Edits to a nanobody against glutamyl-tRNA amidotransferase

The target is glutamyl-tRNA amidotransferase from Candidatus Vogelbacteria, possibly a single domain of it.

Target sequence: MKTAMKNKETVRLSVMRGLSAAFTNEVVAKGRKPDERLSDEEAMAVLKRAANQRKDAAEQFKVGGRPELAASEEAELAIISEFLPAQMNPDDIRRIAEQKKTELGLTDKAKIGILIGAVMKATSGTADGGDVKKIVESLFD

Starting nanobody, numbered sequentially along the chain: QVQLQESGGGLVQAGGSLRLSCAASGSTISDDPAGWYRQAPGKQREFVAISYLDLIDYAGSVKGRFTISRDNAKNTVYLQMNSLEPEDTAVYYCNVRDMVGNYWGQGTQVTVSA

Computed backbone of the complex, before any changes:
């Protein structure tokens, strides 16, 4: 508990420093002066790239049998997600996923990917992809 | 934006040691995840070691023989390789991730002869 709280603060500081550097680098990459600012859409794109990279790294570490490294990626992801727009409530995601599962007649676990895709489309980007995957996988247990 | 240059590879007899260096330029990497991967001929690139915040981890095949470290003043990551075995023969790649970028060096050859 106490060690986890210290690690949270260290991870948060590291994420905040990394995001600040990423925003500045993006401004310069767009041909602007370092003290200029990104638009909200541009900053959102940077945040989404950072989040997706953490999701991918966490999955790779899990597949590679390195759960502590995966957990570190997920901790950074949680902090980055605080700056992303509000996401659809998991209960609403579940409701849509159950509806699509029934509509498409998907009872085979091998077809989880089809249902994930249908749910992502039905939520038009307002649902977190990780939430969708977790919820969809739970419907085939 | 970040450029990585590995050095320190070469030919060494089994039981020997090498120290690989990965010098970063273009940006400071002191807070960034940094690691080493290797690829033997005809095989997939595999994880060797990583330094990630307070975590240091190694592949099981090198644990106890290899040590990853950093020198932030030199913006450099190291891999100390001791008790080398012929199975350690590979091209070794440095990897650094900043918040949105994933950077790789060109690789340095390590050859361990029997």
């Amino acid at each position: 508990m106490k060690t986890a709280m210290k690690n949270k603060e260290t991870v948060r500081l590291s994420v905040m420093r990394g995001l600040s550097a990423a925003f500045t680098n993006e401004v310069v990459a767009k041909g602007r002066k370092p003290d200029e600012r990104l638009s909200d859409e541009e900053a959102m794109a940077v945040l989404k790239r950072a989040a997706n990279q953490r999701k991918d790294a966490a999955e790779q570490f899990k597949v590679g049998g390195r759960p502590e490294l995966a957990a570190s990626e997920e901790a950074e992801l949680a902090i980055i997600s605080e700056f992303l727009p509000a996401q659809m409530n998991p209960d609403d995601i579940r409701r849509i996923a159950e509806q699509k599962k029934t509509e498409l007649g998907l009872t085979d676990k091998a077809k989880i990917g089809i249902l994930i895709g249908a749910v992502m489309k039905a939520t038009s980007g307002t649902a977190d992809g990780g939430d969708v995957k977790k919820i969809v996988e739970s419907l085939f247990d | 934006q970040v450029q990585l240059q590995e050095s320190g590879g070469g030919l060494v007899q089994a039981g020997g040691s090498l120290r690989l260096s990965c010098a970063a330029s273009g940006s400071t990497i002191s807070d960034d995840p940094a690691g080493w991967y290797r690829q033997a001929p005809g095989k997939q690139r595999e994880f060797v070691a990583i330094s990630y915040l307070d975590l240091i981890d190694y592949a099981g095949s090198v644990k106890g023989r290899f040590t990853i470290s950093r020198d932030n003043a030199k913006n450099t990551v190291y891999l100390q390789m001791n008790s080398l075995e012929p199975e350690d023969t590979a091209v070794y790649y440095c990897n650094v991730r900043d918040m949105v970028g994933n950077y790789w060096g060109q690789g340095t050859q390590v050859t361990v002869s029997a």

All structures and outcomes described here are computed predictions of the binding interface, not measurements.

Round 1 introduces aspartate in place of Leu53 in CDR2, with valine in place of Asp98 and glycine in place of Val100 in CDR3. The modelled interaction gets much weaker, and no reliable pose emerges. Leu53 and Asp98 only graze the target, but Val100 rests against its Ala22 and Ala50. Glycine has no side chain to cover these alanines and makes the loop more flexible, which may contribute.

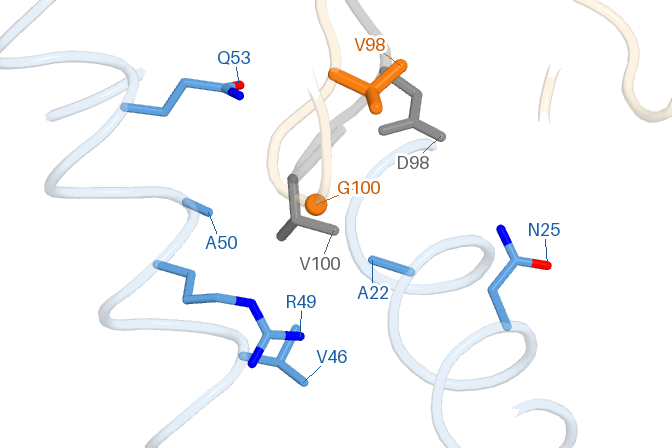
Glycine in place of Val100 and valine in place of Asp98, overlaid on the earlier pose near target Ala22, Ala50 and Gln53, with old side chains gray, new ones orange and target residues blue. The close-ups each come from a single predicted structure, whose polar contacts are dashed; the text goes by what most predictions agree on, which may be fewer bonds.

Round 2 puts tyrosine in place of both Asp31 in CDR1 and Leu55 in CDR2. This variant is predicted to bind far more weakly and cannot be placed with confidence. Asp31 forms a salt bridge with target Arg17, which a neutral ring cannot reproduce. Leu55 lies against target Glu68 and Leu69, where tyrosine may be too bulky.

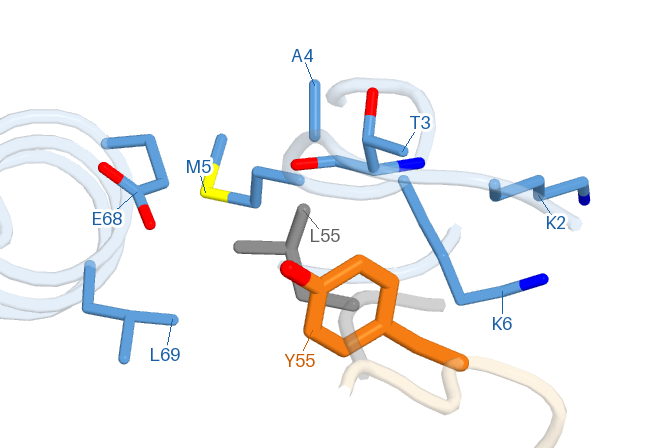
Tyrosine in place of Leu55, with target Glu68, Leu69 and Lys2 to Lys6.

Round 3 tests tryptophan in place of Leu53 and tyrosine in place of Arg97 in CDR3. The modelled interaction weakens sharply, leaving the pose uncertain. Arg97 pairs with target Glu73 but also sits near the like charge of target Arg54, so tyrosine removes both an attraction and a repulsion. Either new ring could crowd the interface.

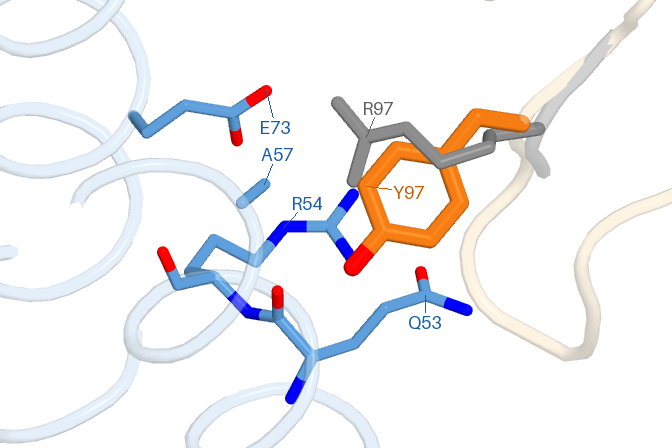
Tyrosine in place of Arg97, overlaid on the earlier pose beside target Gln53, Arg54 and Glu73.

Round 4 combines asparagine in place of Tyr52 in CDR2, arginine in place of Leu55 and aspartate in place of Met99 in CDR3. Predicted binding is much weaker, with no dependable pose. Tyr52 lies along a target helix and hydrogen-bonds to its Glu73 and Glu76. Met99 occupies a largely nonpolar patch formed by target Val15, Gly18, Leu19, Ala22, Ala50 and Arg54. Burying a carboxylate there is probably costly, and the other edits give up packing on target Leu69.

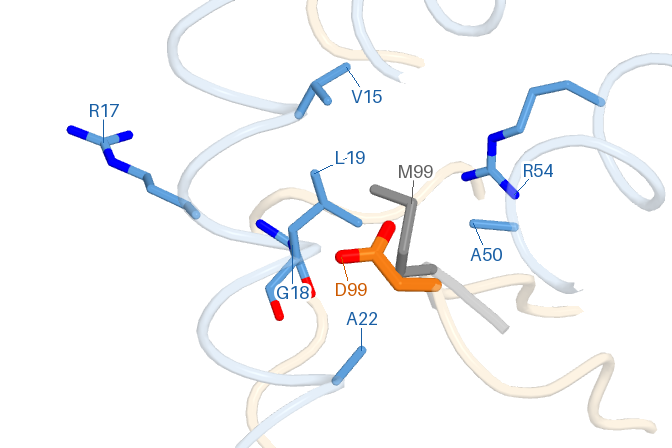
Aspartate in place of Met99, overlaid on the earlier pose among target Val15, Gly18, Leu19, Ala22, Ala50 and Arg54.

In round 5, lysine stands in place of Tyr58 in CDR2 and alanine in place of Arg97. The modelled interaction becomes far weaker, and the binder finds no convincing position. Tyr58 only brushes target Arg66, but lysine could bring a repelling charge near it. Alanine cannot keep the salt bridge to target Glu73. The starting nanobody remains the working design.

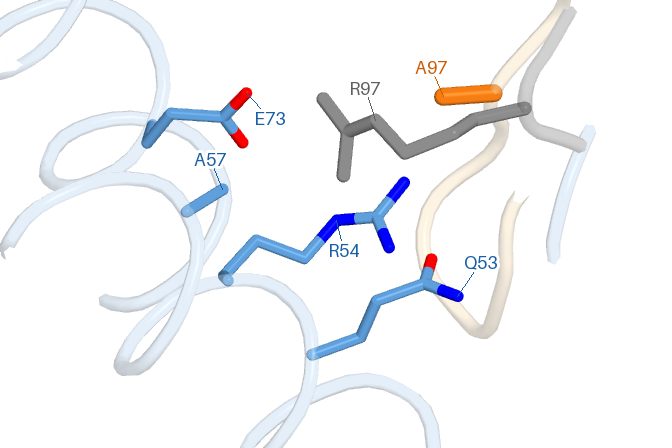
Alanine in place of Arg97, overlaid on the earlier pose near target Arg54 and Glu73.

Round 6 brings arginine in place of Pro33 in CDR1 and isoleucine in place of Met99. The modelled interaction gets stronger, and both edits enter the working design. Pro33 has no steady contact, whereas Arg33 forms salt bridges with target Glu73 and Glu76 and a hydrogen bond with target Ser72. This acidic helix face appears to suit a long, positive side chain despite the nearby target Arg54. Ile99 keeps the packing on target Val15, Gly18, Leu19 and Arg54 and the backbone hydrogen bond to Arg54, while trading Ala22 and Ala50 for Ile80. Binder Tyr52 also gains a hydrogen bond to target Ser14 and stops packing on Ser72. How the gain divides between the edits is unresolved.

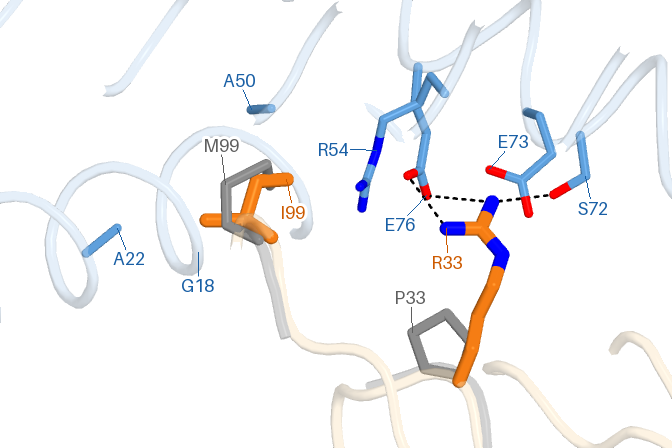
Arginine in place of Pro33 and isoleucine in place of Met99, with target Gly18, Arg54, Ser72, Glu73 and Glu76.

Round 7 uses leucine in place of Asp31 and arginine in place of Tyr58. The variant is predicted to bind more weakly. In the working design, Asp31 now only skims target Ser14 and Arg17, and Tyr58 makes a backbone hydrogen bond to target Arg66. Neither replacement holds a steady contact. Binder Arg33 also loses its hydrogen bond to target Ser72 and its packing on Glu73, suggesting a wider shift that new contacts elsewhere do not offset.

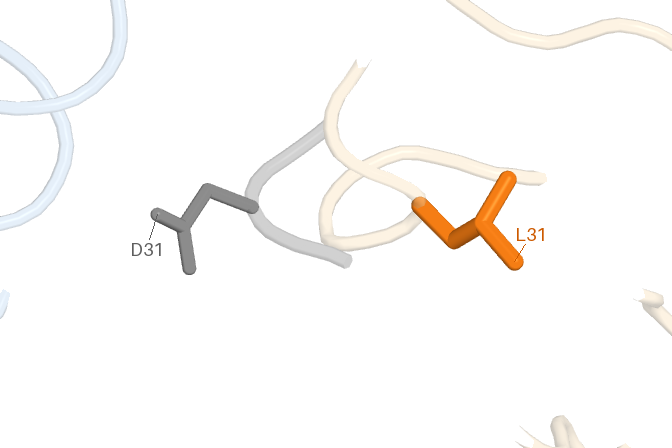
Leucine in place of Asp31, with the old binder overlaid on the new pose and no target residue close enough to draw.

Round 8 sets threonine in place of Arg97 and glutamate in place of Asp98. The modelled interaction is essentially unchanged, so the working design stays as it is. Thr97 only grazes target Gln53, giving up both the salt bridge to target Glu73 and the repulsion from Arg54. Binder Glu98 and Gly101 gain backbone hydrogen bonds to target Gln53 as Val100 loses its own. These changes may roughly cancel, and Arg97 appears dispensable in this setting.

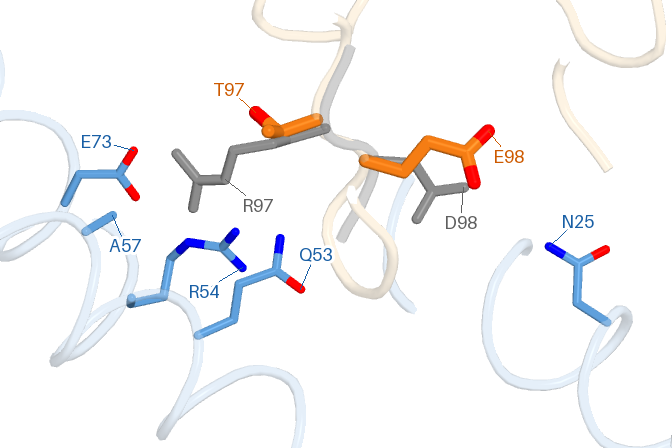
Threonine in place of Arg97 and glutamate in place of Asp98, near target Gln53, Arg54 and Glu73.

Round 9 joins leucine in place of Asp32 in CDR1, tyrosine in place of Leu53 and glutamate in place of Asp98. Predicted binding weakens. Tyr53 reaches further than leucine, packing on target Val11, Ser14 and Glu76 and hydrogen-bonding to Glu76. However, binder Arg33 loses its hydrogen bond to target Ser72 and its packing on Glu73, so the new contacts may come at the expense of more useful ones. Position 32 stays clear of the target, and Glu98 touches it only lightly.

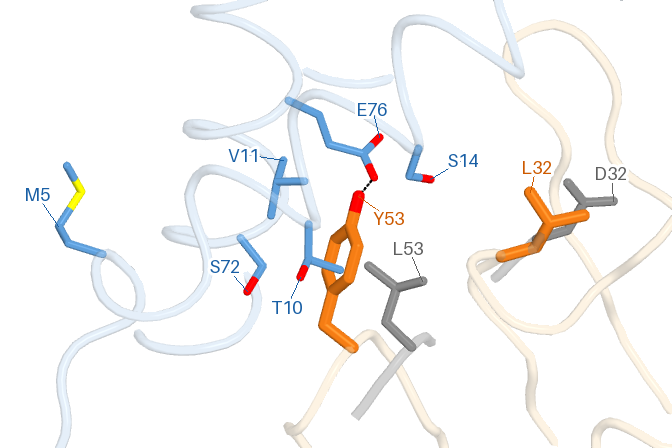
Tyrosine in place of Leu53 and leucine in place of Asp32, with target Val11, Ser14, Ser72 and Glu76.

Round 10 again has leucine in place of Asp32 and glutamate in place of Asp98, now with serine in place of Arg97. The variant is predicted to bind more tightly and becomes the working design, with all three edits. Ser97 drops the salt bridge to target Glu73 and the repulsion from Arg54. As in round 8, the backbone hydrogen bond from binder Val100 to target Gln53 gives way to bonds from Glu98 and Gly101. Glu98 forms no such bond beside Arg97 in round 9, so a small neighbor may let the loop settle. The advantage over round 8 could come from serine or from Leu32, which has no steady target contact; the contacts do not explain it.

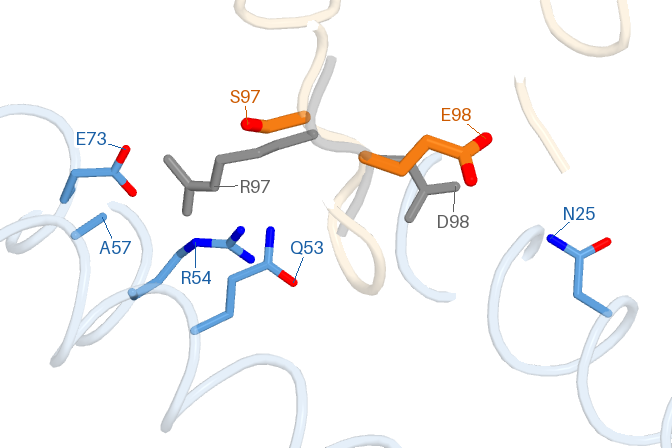
Serine in place of Arg97 and glutamate in place of Asp98, near target Gln53, Arg54 and Glu73.

Round 11 introduces methionine in place of Asp31, leucine in place of Tyr52 and isoleucine in place of Ser97. The modelled interaction gets much weaker, and its geometry is uncertain. In the working design, Asp31 again pairs with target Arg17, while Tyr52 lies against target Glu76 and hydrogen-bonds to it. Nonpolar replacements can supply neither bond, and isoleucine adds bulk near target Gln53.

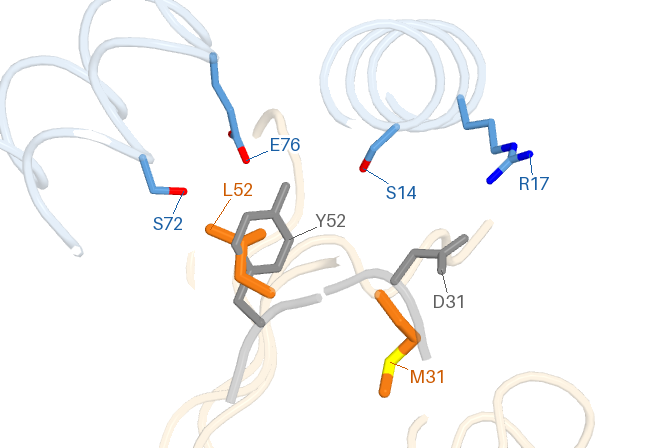
Leucine in place of Tyr52 and methionine in place of Asp31, with target Ser14, Arg17, Ser72 and Glu76.

Round 12 tests serine in place of Asp31, glutamate in place of Asp54 in CDR2 and threonine in place of Ile99. Binding is predicted to be far weaker, without a trustworthy pose. Asp54 only brushes target Asn7, so the other edits are likelier causes. Serine lacks the charge to pair with target Arg17, and threonine brings a smaller, more polar side chain to the patch around target Val15, Leu19 and Ile80.

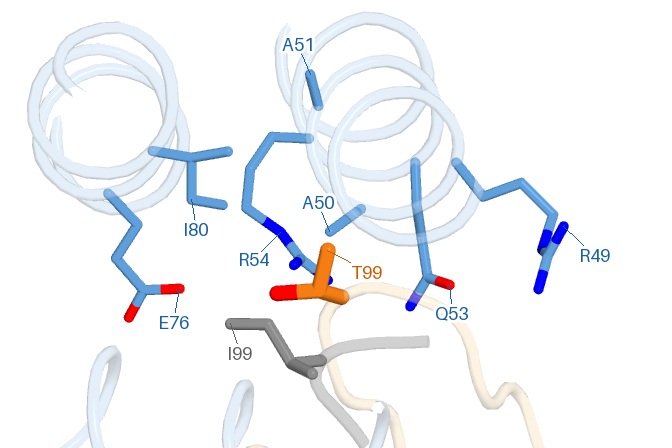
Threonine in place of Ile99, overlaid on the earlier pose near target Ala50, Arg54 and Ile80.

Round 13 puts glutamate in place of Arg33 and serine in place of Leu53. The modelled interaction weakens greatly, and no pose is well supported. Leu53 makes only marginal contact with target Val11. The charge reversal is the more plausible cause, since it sets a negative group where arginine pairs with target Glu73 and Glu76.

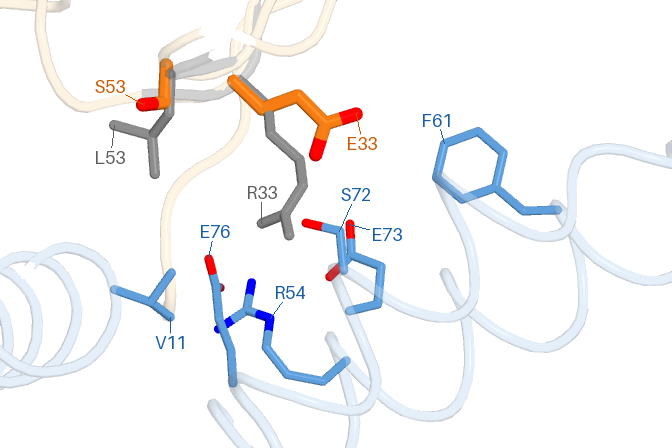
Glutamate in place of Arg33 and serine in place of Leu53, overlaid on the earlier pose with target Val11, Ser72, Glu73 and Glu76.

Round 14 pairs isoleucine in place of Thr28 in CDR1 with aspartate in place of Glu98. This variant is predicted to bind more weakly. Neither residue at position 28 has a steady target contact. Asp98 only grazes target Arg54, and the backbone hydrogen bonds from binder positions 98 and 101 to target Gln53 disappear, although Ile99 gains packing on target Ala50. Because the lost bonds involve backbone, side-chain length may be acting indirectly, through loop shape.

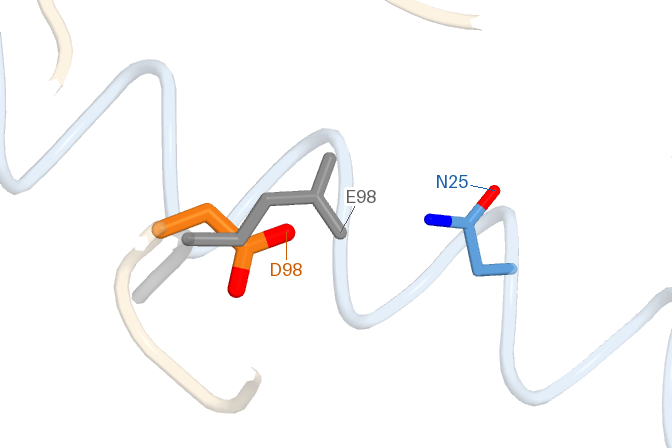
Aspartate in place of Glu98, with target Asn25.

Round 15 places phenylalanine in place of both Leu55 and Ile99, and aspartate in place of Tyr58. The modelled interaction gets far weaker. Phe55 still packs on target Leu69, and Asp58 keeps the backbone hydrogen bond to target Arg66. Phe99 retains isoleucine's contacts and adds target Ala50 and Gln53. Elsewhere, however, binder Arg33 loses its hydrogen bond to target Ser72 and its packing on Glu73, Tyr52 loses its hydrogen bond to target Glu76, and binder Asp57 approaches the like charge of target Glu68. The larger rings may push the binder out of register with this helix.

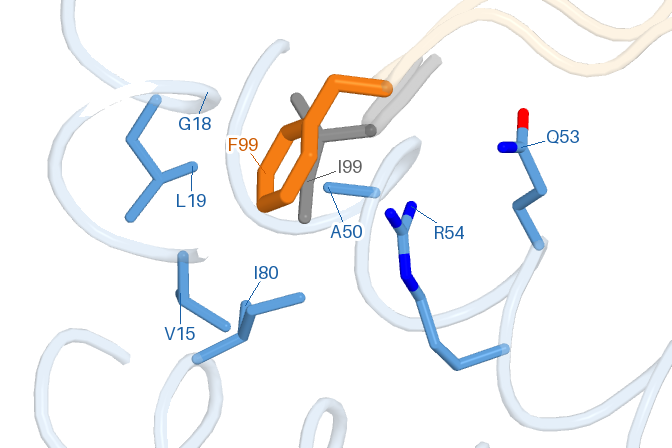
Phenylalanine in place of Ile99, among target Val15, Gly18, Leu19, Ala50, Gln53, Arg54 and Ile80.

Round 16 has valine in place of Ile50 in CDR2 and serine in place of Gly101 in CDR3. Predicted binding is much weaker, and the complex cannot be modelled confidently. Ile50 rests on target Leu69, which the shorter valine may not reach as well. Gly101 hydrogen-bonds through its backbone to target Gln53, perhaps in a conformation that serine adopts less readily.

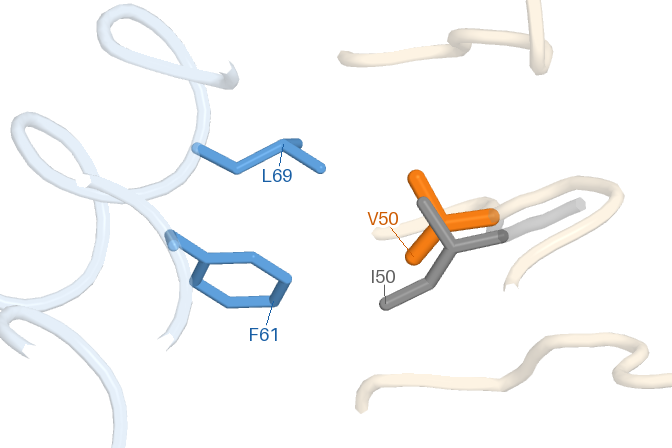
Valine in place of Ile50, beside target Phe61 and Leu69.

The best design overall comes from round 10 and carries Leu32, Arg33, Ser97, Glu98 and Ile99. It is predicted to bind far more tightly than the starting nanobody, with moderate confidence in the modelled interface.

Final sequence: QVQLQESGGGLVQAGGSLRLSCAASGSTISDLRAGWYRQAPGKQREFVAISYLDLIDYAGSVKGRFTISRDNAKNTVYLQMNSLEPEDTAVYYCNVSEIVGNYWGQGTQVTVSA

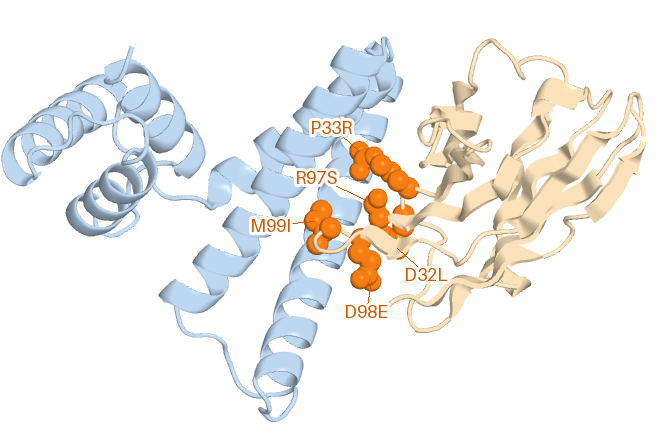
The final complex, with the target pale blue, the binder pale orange and side chains that differ from the start as orange spheres.

Every round combines edits, so the preferences at single positions are inferences. The predictions favor a binder that meets the target's acidic Glu73 and Glu76 with arginine at position 33 and a hydrogen-bonding tyrosine at 52. Binder aspartates at 31 and 57 complement target Arg17 and Arg66. Position 99 suits a medium-sized nonpolar side chain such as isoleucine, lying against target Val15, Gly18, Leu19 and Ile80, while binder Val100 covers target Ala22, Arg49 and Ala50. Binder Ile50, Leu55 and framework Phe47 supply nonpolar packing around target Leu69. In CDR3, serine at 97, glutamate at 98 and glycine at 101 accompany the favored backbone bonding to target Gln53.

The predictions argue against negative charge at binder position 33, polar residues at 99, loss of the charge at 31, and trimming the side chains at 50, 52 or 100. They also disfavor large rings at 53, 55 and 99: where such variants can be modelled, their extra contacts come with losses along the target's Ser72 to Glu76 helix face.